# Changing a nanobody against YcgL domain-containing protein IDAT_07485

The target is YcgL domain-containing protein IDAT_07485: MLCAVYRSPKRADTYLYMAHPADFSLLPETLAKSFGQPQKVMVIALNDERKLARLSIAELKQHLEDPGFYLQLPPQPENLLKKELAK

The starting nanobody, numbered sequentially along its chain, is: EVQLVESGGGLVQPGGSLRLSCAASGFFLSWYYMSWVRQAPGKGLEWIGRIYPKGRTDYNPSLKSLVTISRDNSKNTLYLQMNSLRAEDTATYYCATNFPGGPGKIKADYWGQGTTVTVSS

A model of the two together, with the target as the first chain:
């Protein structure tokens, strides 16, 4: 299975994963507007032992099955929540 | 910036009902699987249910008759309706994004801060 990866011109560090070739009609209208014109970055093979930063290949395949895409937003800023001194 | 803010928690009597809200900003709820998860004091996380980008819902089988998940896309707000509440439903309730898999699987890209529900006579 091939997966196409797109970068957003409107949102920093925002990537869209879709089955290759992509069917952009699967995107909600609000997502398509917010993402802007997709800029293809790469096509990756999901049947390789590829490592992804945020999720497993199996999890990505689930998103590509339903709802047909995976939108990766910038990571939650956890480093600002370091409260090691509870008392 | 992405934020999830839960509200609507508080003290409720056994047998009562409560509706929790999760206001989202920086994205639209229809982009993601959205889940409700709770953590009772001294316990682990328990998945309650999820709503899909297209509106379908799945529930933890043990909670299915007591809860309903809905959303209002015009307000970008996720809801959890809880009925027939019991003392064991006392917990902090969180909304979360990108929660793949079925019941009992808990993984998310984004979490809210939680809202606390106390069920006490």
């Amino acid at each position: 299975m091939l997966c196409a990866v797109y970068r957003s011109p409107k949102r920093a560090d925002t990537y869209l994963y879709m089955a290759h070739p992509a069917d952009f009609s699967l995107l909600p209208e609000t997502l398509a507007k917010s993402f802007g014109q997709p800029q293809k970055v790469m096509v990756i093979a999901l049947n390789d032992e590829r490592k992804l930063a945020r999720l497993s290949i199996a999890e990505l395949k689930q998103h590509l099955e339903d709802p047909g895409f995976y939108l990766q937003l910038p990571p939650q800023p956890e480093n600002l929540l370091k409260k090691e001194l509870a008392k | 910036e992405v934020q999830l803010v839960e509200s609507g928690g508080g003290l409720v009597q056994p047998g009562g009902s409560l509706r929790l809200s999760c206001a989202a900003s920086g994205f639209f709820l229809s982009w993601y699987y959205m889940s409700w998860v709770r953590q009772a004091p001294g316990k682990g996380l328990e998945w309650i249910g999820r709503i899909y980008p297209k509106g379908r819902t799945d529930y933890n089988p043990s909670l299915k008759s007591l809860v309903t998940i809905s959303r209002d896309n015009s307000k970008n707000t996720l809801y959890l309706q809880m009925n027939s509440l019991r003392a064991e439903d006392t917990a902090t309730y969180y909304c979360a994004t990108n929660f793949p898999g079925g019941p009992g699987k808990i993984k998310a890209d984004y979490w809210g801060q939680g809202t606390t529900v106390t069920v006490s006579s």

All structures and binding outcomes here are computed predictions, not laboratory measurements.

## Step 1: F28Q + W31N

In the binder's CDR1 loop, Phe28 rests against target Thr30. Binder Trp31 hydrogen-bonds to that threonine and lies across target Pro28, Thr30, Leu31, Ser34 and Leu71. Assume F28Q + W31N is introduced. Is binding predicted to drop?

Yes, sharply, and no reliable complex emerges. Small polar amides probably cannot cover this largely nonpolar patch as the rings do. The starting nanobody remains the working design.

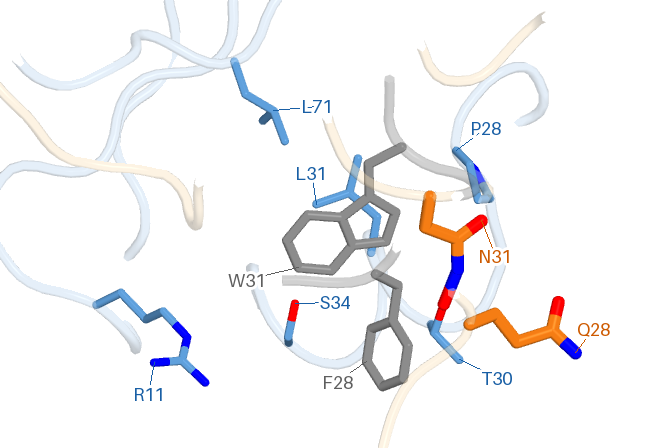
F28Q + W31N near target Thr30, Leu31 and Leu71, with old side chains gray, new ones orange and target residues blue. Here and below, any dashes link polar atoms that lie close in one sampled model; only those that persist from model to model count as bonds in the text.

## Step 2: G26N + K54Y

The backbone of binder Gly26 (CDR1) hydrogen-bonds to target Arg11, while binder Lys54 (CDR2) has no lasting contact. Say we make G26N + K54Y. Gain, loss, or no real change?

A large predicted loss, with no dependable placement on the target. Glycine may allow a backbone shape the loop needs, though either change could be responsible.

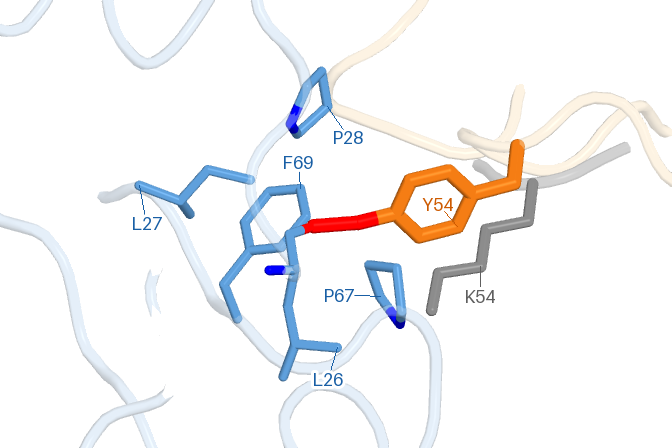
K54Y near target Pro28, Pro67 and Phe69.

## Step 3: F27H

Binder Phe27 (CDR1) only grazes target Leu73. Is binding diminished in the F27H variant?

Yes, predicted binding is diminished, and the docking becomes uncertain. So faint a contact hardly explains this; the phenyl ring may help support its own loop.

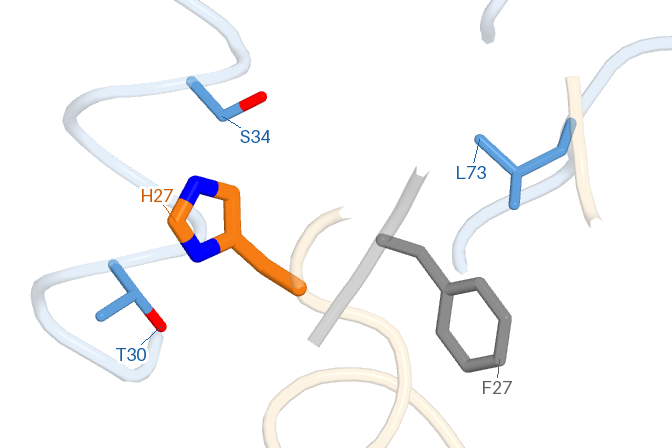
F27H overlaid on the earlier pose, near target Thr30, Ser34 and Leu73.

## Step 4: K107N + D109N

In CDR3, binder Lys107 forms a salt bridge with target Glu59 and a hydrogen bond to the target's Arg54 backbone. Binder Asp109 hydrogen-bonds to target Tyr70. True or false: K107N + D109N strengthens binding.

False; predicted binding gets far weaker, with no trustworthy pose. Asparagine lacks lysine's reach and either residue's charge, which probably undermines these polar links.

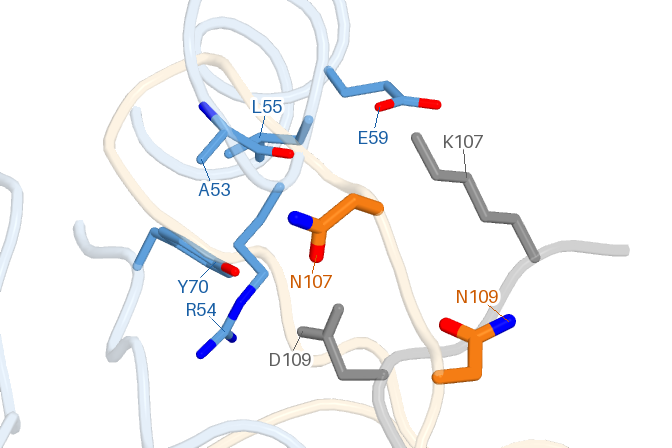
K107N + D109N overlaid on the earlier pose, near target Arg54, Glu59 and Tyr70.

## Step 5: W31Y + Y32F

Binder Trp31 covers the patch around target Leu31. Its CDR1 neighbor Tyr32 touches target Leu71 and Leu73 and hydrogen-bonds to the Leu71 backbone. Is W31Y + Y32F likely to make the binder stickier?

No, it is predicted to be less sticky, and its position is unresolved. The smaller ring at 31 or the missing hydroxyl at 32 could be the cause; this pair cannot separate them.

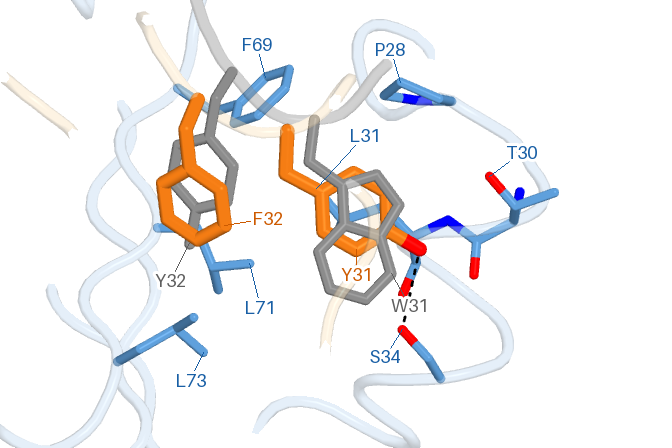
W31Y + Y32F near target Leu31, Leu71 and Leu73.

## Step 6: W31Y + G101S

Binder Gly101 (CDR3) just brushes target Gln62, whereas binder Trp31 makes broad contact around target Leu31. Assume W31Y + G101S is introduced. Is binding predicted to drop?

Yes, and no convincing complex forms in the model. Reduced coverage at 31 is a plausible reason, although serine might also constrain CDR3.

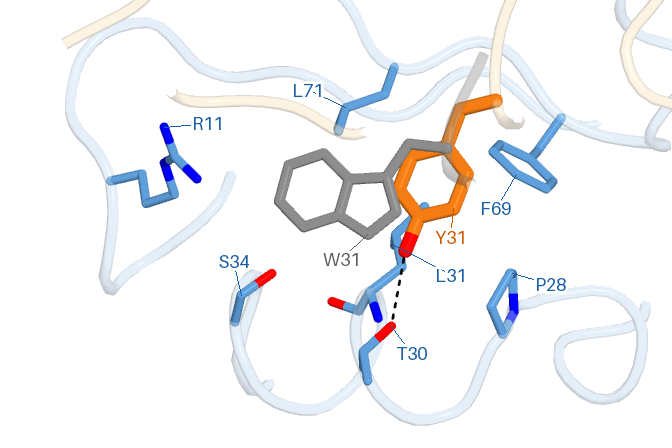
W31Y near target Pro28, Thr30 and Leu31.

## Step 7: W31D + K54D

Binder Trp31 sits against target Pro28, Leu31 and Leu71, and binder Lys54 has no regular partner. Say we engineer in W31D + K54D. Gain, loss, or no real change?

A heavy predicted loss, leaving no reliable pose. A short, charged aspartate is probably a poor match for the nonpolar surface under the tryptophan.

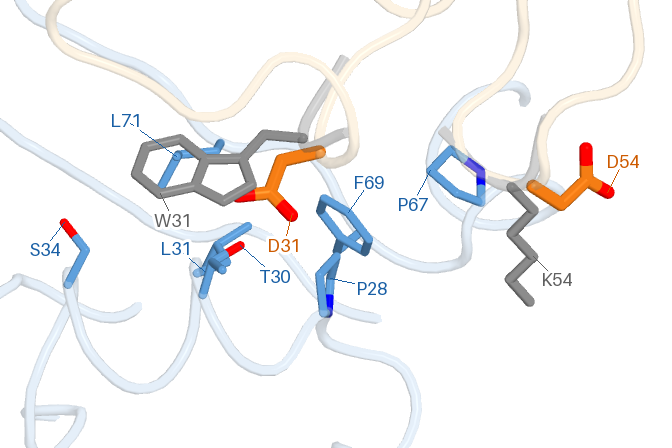
W31D + K54D overlaid on the earlier pose, near target Leu31, Pro67 and Leu71.

## Step 8: W31Y + Y33F

Binder Tyr33 (CDR1) lies against target Asp66 and Pro67, hydrogen-bonding to the Asp66 backbone, while binder Trp31 covers the target's Leu31 patch. Is binding diminished in the W31Y + Y33F variant?

Yes, it is predicted to be, and the binding geometry is unclear. Phenylalanine has no hydroxyl for hydrogen bonding, which may add to any cost of replacing tryptophan.

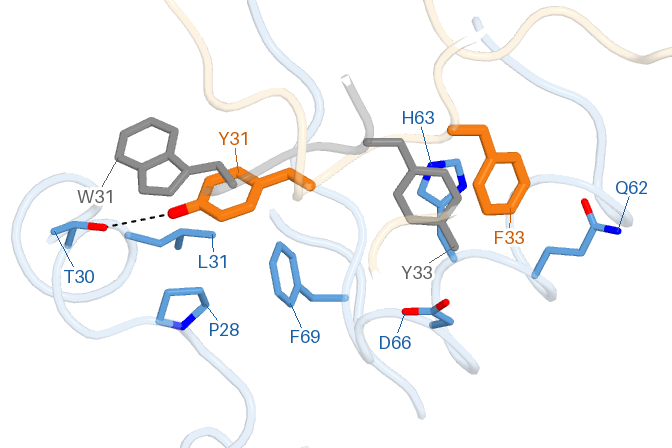
W31Y + Y33F near target Leu31, His63 and Asp66.

## Step 9: W31Y + D109M

Binder Trp31 and Asp109 hydrogen-bond to target Thr30 and Tyr70, respectively. True or false: W31Y + D109M strengthens binding.

False; computed binding weakens, without a settled pose. Methionine is a poor hydrogen-bond acceptor, so both sites may suffer. The working design is still the starting nanobody.

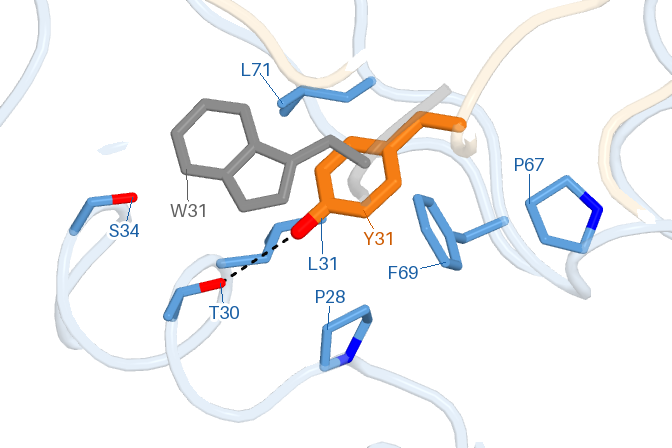
W31Y near target Thr30, Ser34 and Leu71.

## Step 10: Y32H + Y33P

Binder Tyr32 and Tyr33 hydrogen-bond to the target backbone at Leu71 and Asp66, respectively. Is Y32H + Y33P likely to make the binder stickier?

No, predicted binding is about unchanged, and the pair is not kept. Binder His32 still touches target Leu71 and Leu73, and binder Pro33 meets target His63. The pose shifts, losing those hydrogen bonds and the salt bridges from binder Arg56 to target Asp66 and binder Lys107 to target Glu59. Binder Lys54 may compensate by leaning on Asp66 and hydrogen-bonding to it through its own backbone.

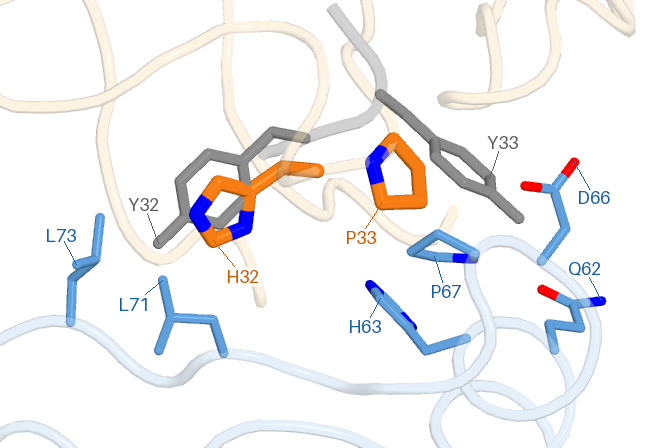
Y32H + Y33P near target His63, Asp66, Leu71 and Leu73.

## Step 11: Y33H

Binder Tyr33 touches target Asp66 and Pro67. Assume Y33H alone is introduced. Is binding predicted to drop?

No, it is predicted to rise, and this becomes the working design. His33 keeps the hydrogen bond to the Asp66 backbone and settles against target Gln62 and His63, while binder Lys54 reaches Asp66. The smaller polar ring may fit this polar stretch better, even though binder Arg56 and Lys107 lose their salt bridges and binder Trp31 leaves target Ser34.

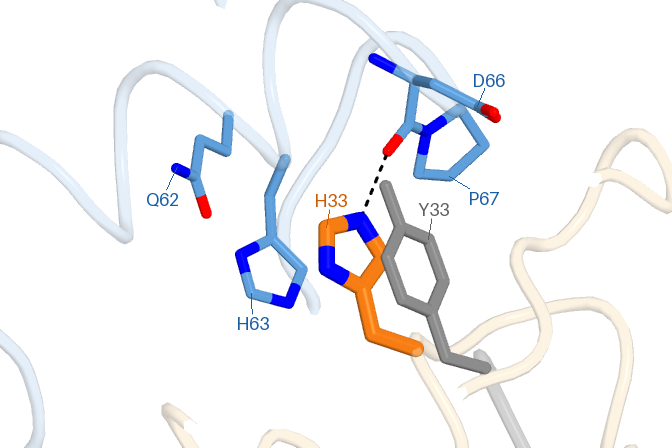
Y33H near target Gln62, His63, Asp66 and Pro67.

## Step 12: Y32F + P53S

Binder Tyr32 contacts target Leu71 and Leu73, and binder Pro53 (CDR2) contacts target Asp66 and Pro67. Say we add Y32F + P53S. Gain, loss, or no real change?

A predicted gain, so both join the working design. Phe32 keeps the leucine contacts without the hydrogen bond, suggesting that the ring matters more than the hydroxyl. Binder Ser53 and Lys54 touch Pro67 but not Asp66, binder Trp31 regains target Ser34, and binder His33 leaves target Gln62. Serine may relax CDR2, but neither change can be credited alone.

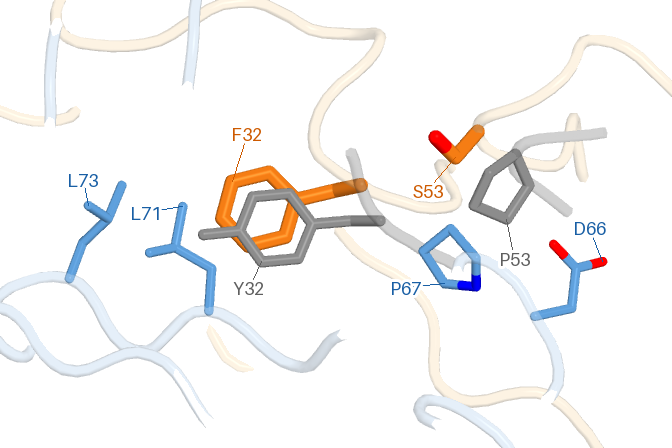
Y32F + P53S near target Asp66, Pro67, Leu71 and Leu73.

## Step 13: F28T

Binder Phe28 rests on target Thr30. Is binding diminished in the F28T variant?

Yes, modelled binding falls, and the change is dropped. Binder Thr28 scarcely reaches Thr30, probably because it is too short. Elsewhere, binder Pro100 meets target Glu59, while binder Leu45 loses target Leu85.

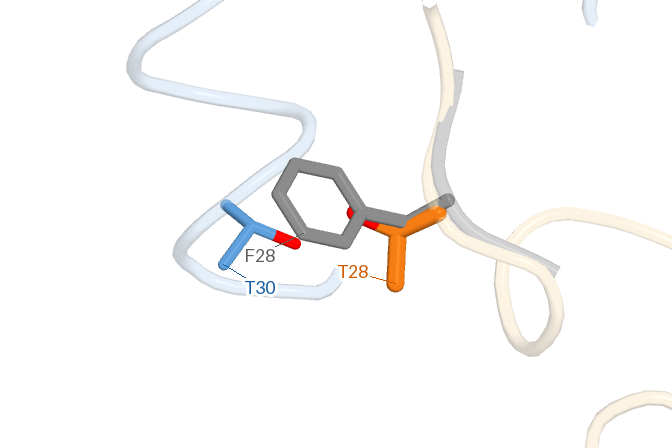
F28T beside target Thr30.

## Step 14: W31Y

Binder Trp31 now spans target Arg11, Pro28, Thr30, Leu31, Ser34 and Leu71, still hydrogen-bonding to Thr30. True or false: W31Y alone strengthens binding.

False; predicted binding gets much weaker, and no credible pose remains. Here the loss belongs to this change alone. Tyrosine apparently cannot reproduce the indole's broad face and well-placed hydrogen-bond donor.

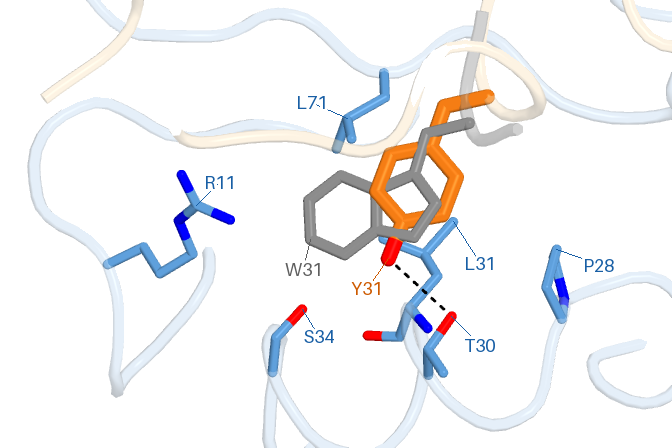
W31Y near target Arg11, Thr30, Leu31 and Leu71.

## Step 15: W31Y + F99K

Binder Phe99 (CDR3) makes no consistent target contact, unlike binder Trp31 on the target's Leu31 patch. Is W31Y + F99K likely to make the binder stickier?

No, it is expected to be far less sticky and cannot be placed reliably. Losing tryptophan could account for this, leaving the lysine's effect unknown.

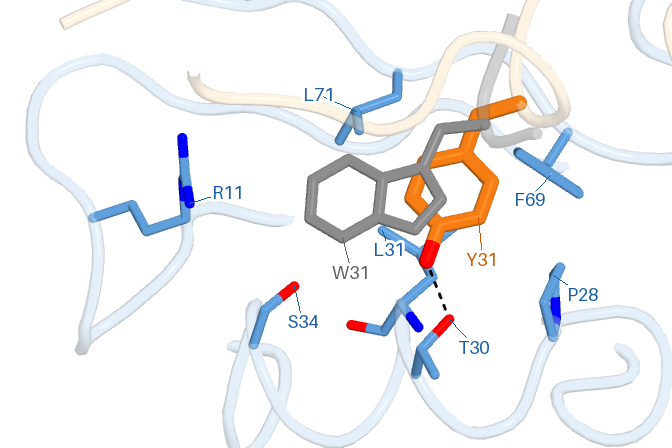
W31Y near target Leu31, Phe69 and Leu71.

## Step 16: P100Y + G101T

In the working design's CDR3, neither Pro100 nor Gly101 holds a stable target contact. Assume P100Y + G101T is introduced. Is binding predicted to drop?

No, it is predicted to rise, and both changes are kept. Binder Tyr100 lies against target Glu59, while binder Thr101 finds no lasting partner. The longer side chain may add contact surface, though either change could also reshape the loop.

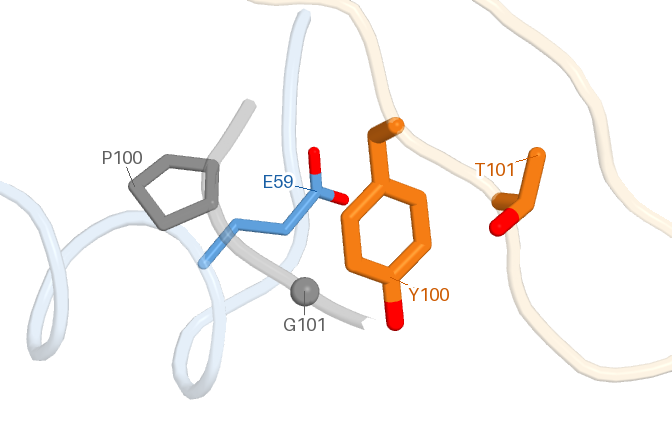
P100Y + G101T near target Glu59, with the old binder overlaid on the new pose.

## Step 17: F32L + S53Y

Binder Phe32 touches target Leu71 and Leu73, and binder Ser53 touches target Pro67. Say we make F32L + S53Y. Gain, loss, or no real change?

A predicted loss, so the pair is discarded. Binder Tyr53 touches target Pro28 and Pro67 and hydrogen-bonds to the target's Leu26 backbone. However, binder Leu32 misses Leu73, and binder Phe28 and Trp31 lose target Thr30 and Pro28, respectively. Disturbed CDR1 packing may outweigh the contacts gained.

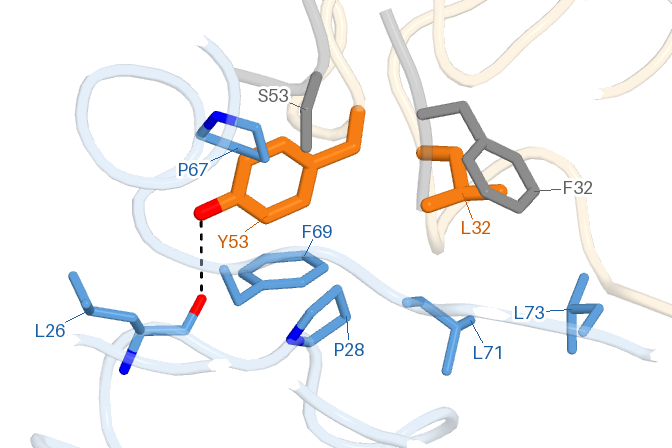
F32L + S53Y near target Leu26, Pro28, Leu71 and Leu73.

## The design with Y32F + Y33H + P53S + P100Y + G101T

The working design from step 16 is the best overall, with a confidently modelled interface and far better predicted binding than the start.

Its sequence is: EVQLVESGGGLVQPGGSLRLSCAASGFFLSWFHMSWVRQAPGKGLEWIGRIYSKGRTDYNPSLKSLVTISRDNSKNTLYLQMNSLRAEDTATYYCATNFYTGPGKIKADYWGQGTTVTVSS

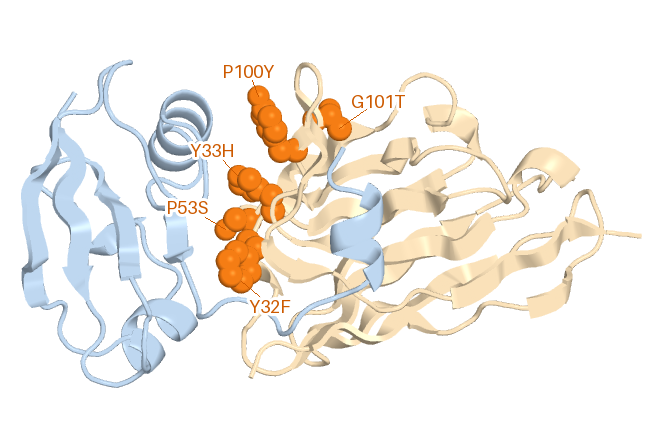
The whole final complex, with the target pale blue, the binder pale orange and side chains that differ from the start as orange spheres.

## What this target wants from a binder

The predictions favor an aromatic CDR1 over the target's nonpolar surface. Binder Trp31 is the clearest requirement, covering the patch around target Leu31 and hydrogen-bonding to target Thr30. In the binder, phenylalanine is preferred to histidine at 27 and to threonine at 28. Position 32 appears to suit a ring against target Leu71 and Leu73, while histidine beats tyrosine at 33, beside target Asp66. Binder Phe32 with Ser53, and Tyr100 with Thr101, are supported only as pairs.

Complementary charges surround this core. In the final model, binder Arg56 and Lys107 again form salt bridges with target Asp66 and Glu59, and binder Asp109 hydrogen-bonds to target Tyr70. Binder Tyr110 and Trp111, never varied, hold the target stretch from Leu73 to Gln76.

The predictions argue against replacing binder Trp31, even with tyrosine. On the weaker evidence of paired changes, they also disfavor G26N + K54Y, neutralizing binder Lys107 and Asp109 together, and combining leucine at 32 with a bulky tyrosine at 53.